Designing a minibinder against a Bacteroidota ferritin

The binder covers a mostly helical surface near the C-terminus of ferritin from a Bacteroidota bacterium, where aspartates and lysines lie among exposed leucine, valine and methionine side chains. Nothing here has been tested in an assay: the structures and all effects on binding are a model's predictions.

Target sequence: MLSQKIEEICNRQVEREGYSFILYLAMASWAETRGYPGIARWLYAQADEEKMHMLKFIAYINERGGRAVIPTFRKPPEEYESVQKLFTEVLKHEQFITGSIHEIVERCLEEKDYTTHNWVQWFVTEQIEEESSVMDILDKLNLVGEKNMYMFDRDIFGLRSEAEPEG

Starting binder, 76 residues: SVDGMSQAELLNFLATRFQRHGRDPAAVDEILDIAERLSDEDYDKLLEYALRMARRKGNTTAIAKVEARLAENRGQ

The predicted pose of the binder on its target:
């Protein structure tokens, strides 16, 4: 059974993962209006993964005798200066989420909740891959995007080899 | 084949191949050999890209190979 402190921080994460889903949807919509269908596809797929992350927290809280509470979500930005700025913000957001997950790990150790500590390690590992993937995208964007954004946009979705959900 | 590629196409092709095949030392050698067909500036940029990616993945063999090529290209 979850302690009050563990239930609270897990519910905070429901909000944070849910906002990630909405943020990436907003970014994908922007990319579509800018004529970047490949980038939009990448962002829609990322949004689906964040929705799955939110649902994993909801299910865990309810399974462990807590109550998952779905909050109001703040409005994400509507405009970005460039594709490069957009992915810089993606990295910044993923780093914020990594910090959030590490706070859950620390709280689990403080509360001696070893079950939740073990469960959340899936997210610790996932965040390593999330940050690495975005860093790779930024590096490739800096290398080739200035010369031909069309090639970058055409190719970006194919770079999601291990994390491509089918639906 | 690479013979018909513009410099921008070649740069994109090599970057993508490094991302997909950079864990294979033989593929790294082939990529770096082909990359010498790039302009000196684009070759240097590709090497820096490959080095950052290899370091992020902990790929020590690729790190060593790319660092050797950077030293040669920069006269070190």
């Amino acid at each position: 059974m979850l302690s009050q402190k563990i239930e609270e921080i897990c519910n905070r994460q429901v909000e944070r993962e849910g906002y990630s889903f909405i943020l990436y949807l907003a970014m994908a919509s922007w990319a579509e209006t800018r004529g970047y269908p490949g980038i939009a596809r990448w962002l829609y797929a990322q949004a689906d993964e964040e929705k799955m992350h939110m649902l994993k927290f909801i299910a865990y809280i309810n399974e462990r005798g807590g109550r998952a509470v779905i909050p109001t979500f703040r409005k994400p930005p509507e405009e970005y200066e460039s594709v490069q700025k957009l992915f810089t913000e993606v990295l910044k957001h993923e780093q914020f989420i990594t910090g959030s997950i590490h706070e859950i790990v620390e709280r689990c150790l403080e509360e001696k909740d070893y079950t939740t500590h073990n469960w959340v390690q899936w997210f610790v590992t996932e965040q390593i891959e999330e940050e690495s993937s975005v860093m790779d995208i930024l590096d490739k964007l800096n290398l080739v995007g200035e010369k031909n954004m069309y090639m970058f946009d055409r190719d970006i979705f194919g770079l999601r080899s291990e994390a491509e959900p089918e639906g | 084949s690479v013979d018909g590629m513009s410099q921008a196409e070649l740069l994109n092709f090599l970057a993508t191949r490094f991302q997909r095949h950079g864990r294979d030392p033989a593929a790294v050698d082939e990529i770096l050999d082909i990359a010498e067909r790039l302009s000196d500036e684009d070759y240097d940029k590709l090497l820096e890209y490959a080095l950052r990616m290899a370091r992020r993945k902990g790929n020590t063999t690729a790190i060593a190979k790319v660092e050797a090529r950077l030293a040669e290209n920069r006269g070190q």

The binder meets this surface with helices 1 and 3. Helix 1 reaches target residues including K140, L143, M151, D155 and L159, while helix 3 runs along the target from S132 to K147. Every substitution is in the binder, and each variant is compared with the parent, meaning the best design so far.

1. N12→D. In helix 1, N12 hydrogen-bonds to target K140 and D155 and rests against M151. The substitution is predicted to diminish binding. D12 keeps the M151 contact and forms salt bridges with target K140 and R154, but it also puts a negative charge near D155. That repulsion, in place of a hydrogen bond, probably outweighs the new ion pairs.

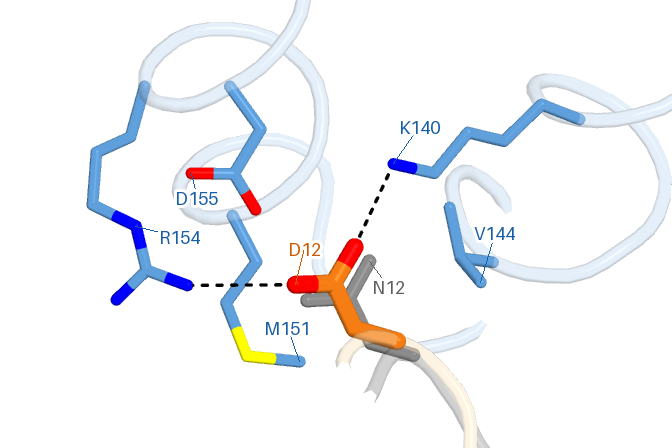
N12→D beside target K140, M151, R154 and D155, with the old side chain in gray, the new one in orange and target residues in blue. Only one of the repeated predictions is pictured each time, with dashes for its possible hydrogen bonds; a bond that most other predictions lack is treated as absent in the text.

2. D42→F. D42, in helix 3, forms a salt bridge with target K147. This variant is predicted to bind better and becomes the parent. F42 has no lasting contact with the target. Elsewhere, binder A15 now meets target K140, and binder L11 leaves target V144. A small shift in the binder's seating may be involved, but the contacts do not clearly explain the gain.

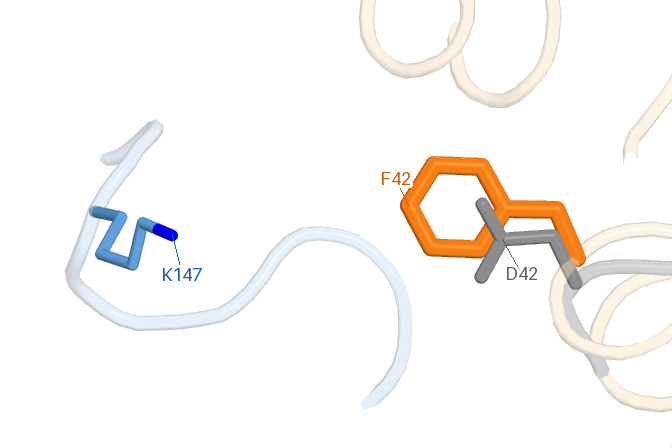
D42→F with target K147.

3. Y49→M + M53→V + R56→K. All three lie in helix 3. Y49 sits against target D139, K140 and L143, and M53 against D136. R56 touches target S132 and M135 and pairs with D136 and D139. The modelled interaction gets far weaker, and the parent stays. The variant cannot be placed reliably on the target, so its contacts are unknown. Trimming several interface side chains at once may remove too much support, though no single substitution can be blamed.

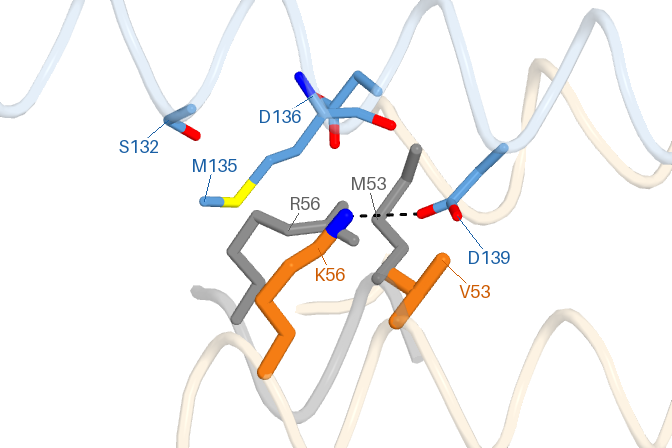
R56→K and M53→V with target S132, M135, D136 and D139.

4. Y49→M. Here the only change is to the tyrosine lying across target D139, K140 and L143. It is predicted to impair binding severely. M49 reaches only L143, and binder A15 loses its contact with target K140. This parent seems to depend on the broad ring to cover that stretch of helix. The substitution could account for the previous result, although that does not clear the other two.

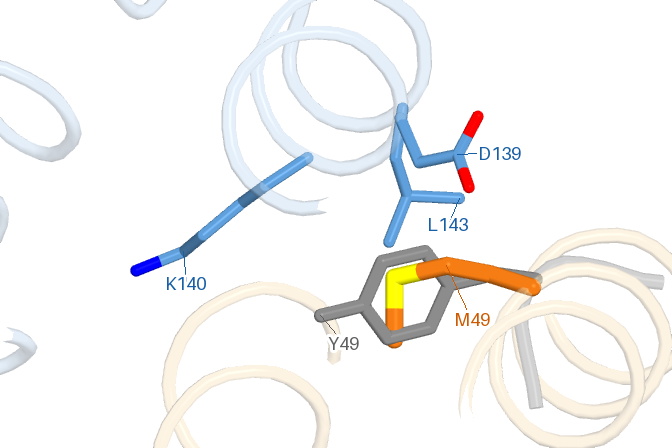
Y49→M with target D139, K140 and L143.

5. R52→W. From helix 3, R52 makes a salt bridge with target D139. The variant is predicted to bind far worse. W52 hydrogen-bonds to D139 but offers no countercharge. Binder Y49, M53 and R56 lose their packing against target K140, D136 and S132 respectively, while binder Q19 picks up D136. The likely cost is the lost ion pair, together with a bulky indole unsettling its neighbours.

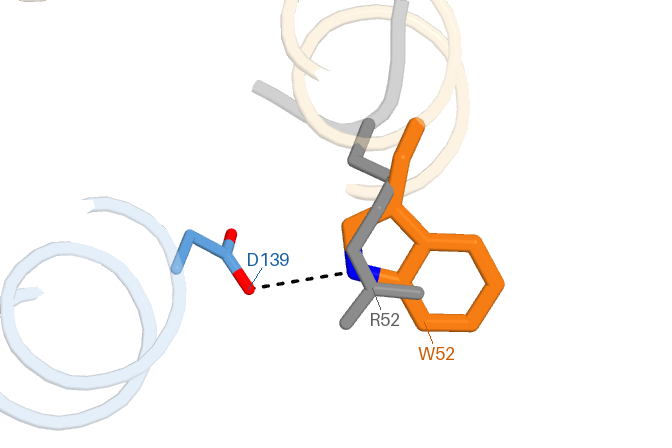
R52→W with target D139.

6. D40→S. This helix 3 aspartate has no persistent contact with ferritin. Predicted binding is essentially unchanged, and D40 is kept. The serine does not engage the target either, which suggests that this charge matters little to the interface.

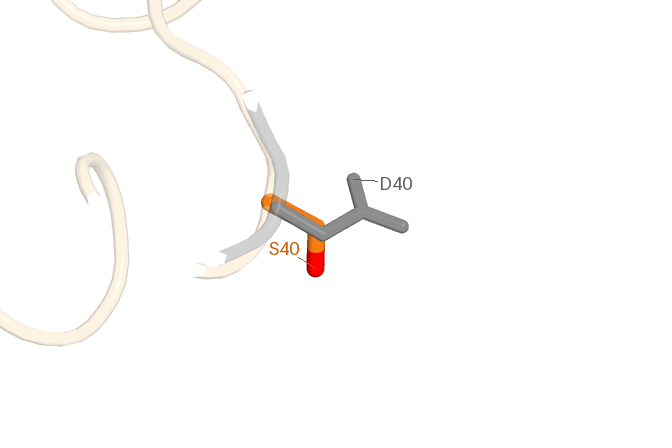
D40→S, with no target residue near enough to draw.

7. E9→D. E9, in helix 1, only grazes target M151. The modelled interaction gets weaker. D9 actually packs against M151, so the contacts offer no clear reason. One possibility is that aspartate supports a helix less well than glutamate does.

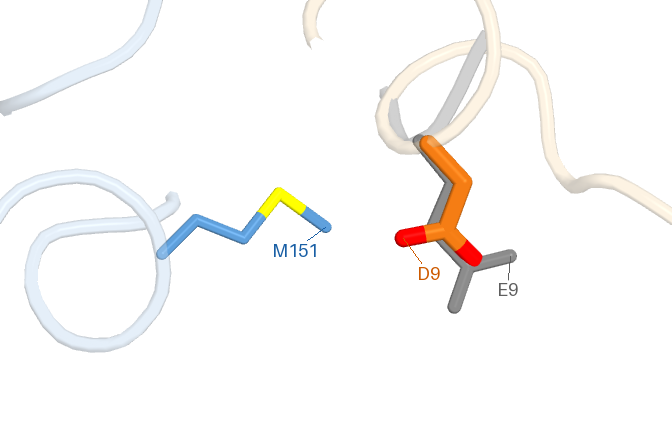
E9→D with target M151.

8. K45→V. In helix 3, K45 brushes target L143. The change is predicted to impair binding. V45 settles against L143, and binder A15 now touches that leucine too, so lost packing is not the explanation. A β-branched, nonpolar residue may suit this helical position less well than a long, charged one.

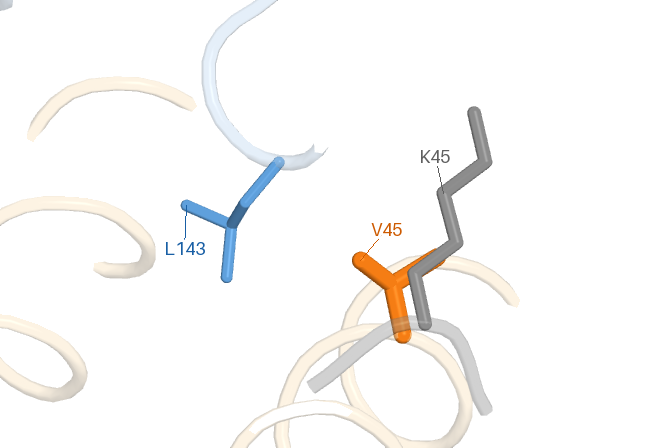
K45→V with target L143.

9. E9→V. The glutamate at the fringe of target M151 now becomes hydrophobic. This variant is predicted to bind worse. V9 still only skims the methionine, so it gains no real packing. Valine and aspartate are both shorter than glutamate and poorer helix formers, which could explain both results at this position.

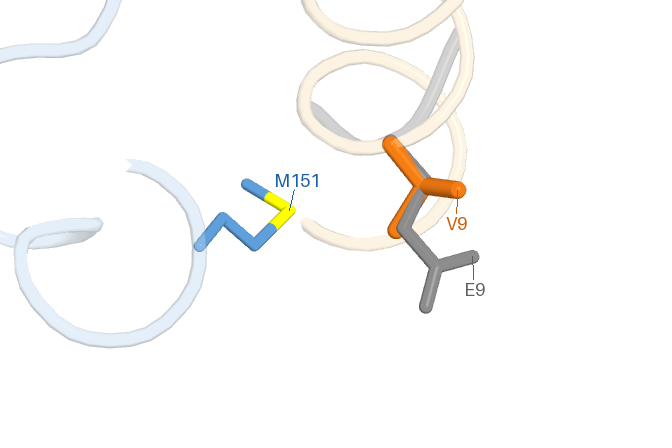
E9→V with target M151.

10. A15→V. The methyl group of A15, in helix 1, lies against target K140. The substitution is predicted to diminish binding sharply. V15 still touches K140, but binder Y49 loses that lysine and binder N12 loses target V144, while binder K45 gains packing with target L143. The space is probably too tight for valine, whose extra bulk would displace the surrounding contacts.

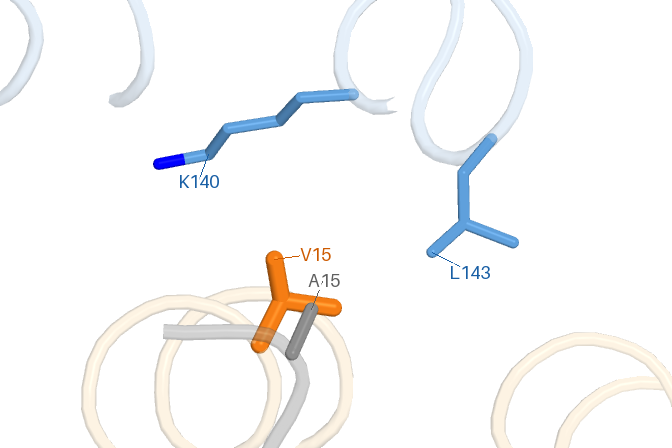
A15→V with target K140 and L143.

11. Y49→E. An acid replaces the ring that covers target D139, K140 and L143. The modelled interaction becomes much weaker. No dependable bound arrangement emerges, so the reason is tentative: glutamate gives up the aromatic surface and would bring a negative charge close to target D139.

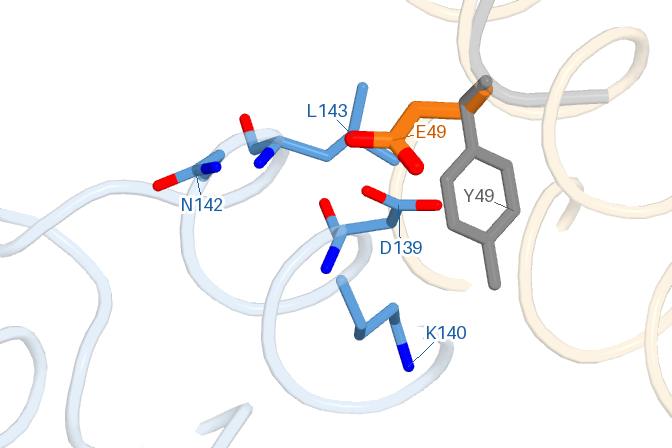
Y49→E laid onto the parent's pose, with target D139, K140, N142 and L143.

12. K45→E. This reverses the charge of the lysine that lightly touches target L143. Predicted binding stays about the same, so the parent keeps K45. E45 forms a salt bridge with target K147, which binder L11 and F42 now touch as well. Target V144 gains binder L11 and loses binder N12. The additions bring no evident net benefit, but the result fits a position that accepts a long, helix-friendly residue of either charge.

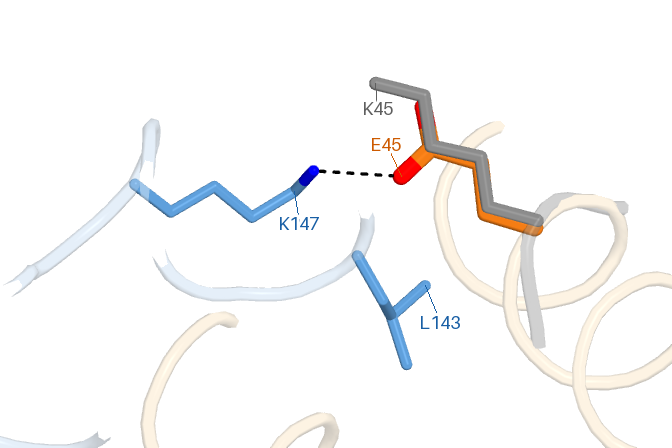
K45→E with target L143 and K147.

13. Q19→I + M53→I + K57→R. Q19, in helix 1, touches target L159. In helix 3, M53 rests on target D136, while K57 pairs with that aspartate and hydrogen-bonds to target S132. Together the substitutions are predicted to boost binding, and all three pass into the parent. I19 spans target D136, K140 and L159. I53 stays on D136, and R57 keeps the salt bridge without the S132 hydrogen bond. Binder R20 also gains a hydrogen bond to the backbone of target G158. Broader nonpolar packing is a plausible contributor, but the credit belongs to the set, since none is tested alone.

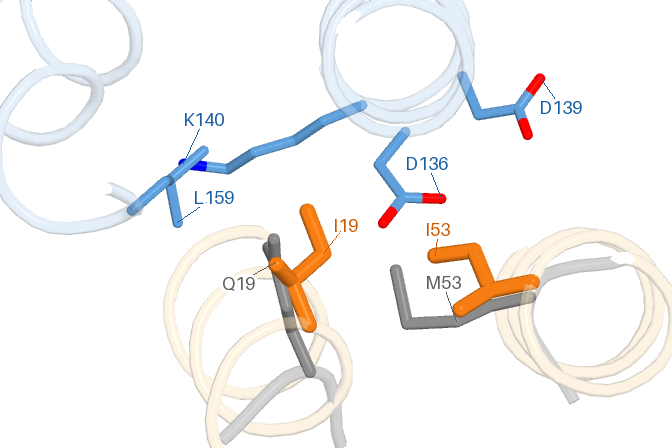
Q19→I and M53→I with target D136, D139, K140 and L159.

14. Y49→M. In the new parent, Y49 still contacts target D139, K140 and L143. This time the modelled interaction holds about steady, and the tyrosine is retained. M49 touches both D139 and L143, although binder R52 loses its packing against D139. The contrast with variant 4 suggests that I19, I53 and R57 together make the interface less dependent on the ring. A substitution's cost can change with its surroundings.

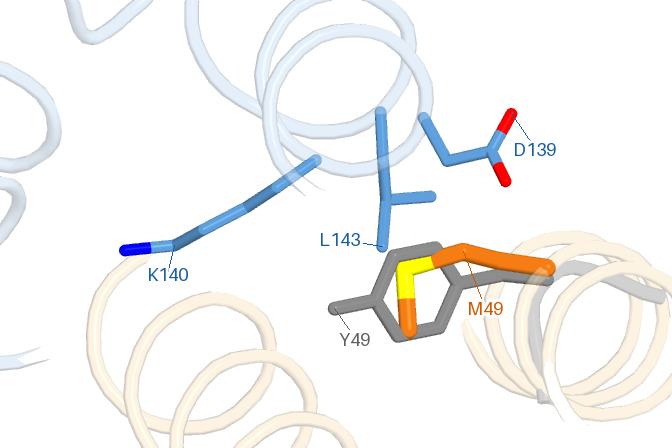
Y49→M with target D139, K140 and L143.

15. R17→E. R17 sits in helix 1 and makes no sustained contact with the target. The charge reversal is predicted to improve binding and is carried forward. E17 also stays clear of ferritin, so direct contacts do not explain the result. An effect on the binder's own fold or on longer-range electrostatics is possible.

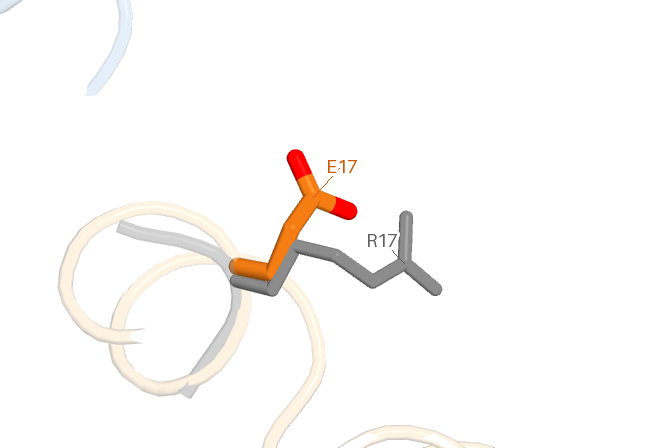
R17→E, with no target residue close enough to show.

The best design is variant 15, which carries R17→E + Q19→I + D42→F + M53→I + K57→R. It is predicted to bind far better than the starting design, and its interface is modelled with confidence.

Final sequence: SVDGMSQAELLNFLATEFIRHGRDPAAVDEILDIAERLSDEFYDKLLEYALRIARRRGNTTAIAKVEARLAENRGQ

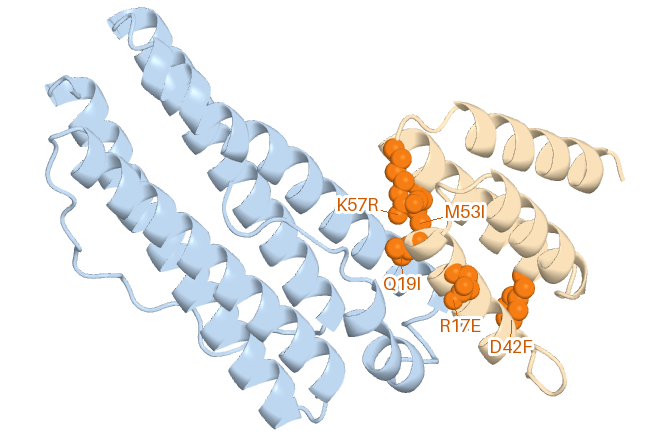
The whole final complex, with the target in pale blue, the binder in pale orange and side chains that differ from the start as orange spheres.

On binder helix 1, the predictions favor a close fit around target K140: neutral hydrogen-bonding residues at 12 and 16, and a small alanine at 15. Binder L11 covers target L143, I19 reaches target L159, and R20 bonds to the target backbone. On helix 3, they favor arginines at 52, 56 and 57 facing the acidic pair of target D136 and D139, with isoleucine at 53. The support for I19, I53 and R57 applies to them as a group. Tyrosine is the safest choice at 49, where methionine is tolerated only with that group present. E17 and F42 are also favored, for reasons the contacts leave open.

The predictions argue against an acid at binder position 12 or 49, near the target's aspartates, and against extra bulk at 15 or tryptophan in place of the charge at 52. They also disfavor valine at 9 or 45 and aspartate at 9, where long, helix-friendly side chains do better even when they touch the target only lightly.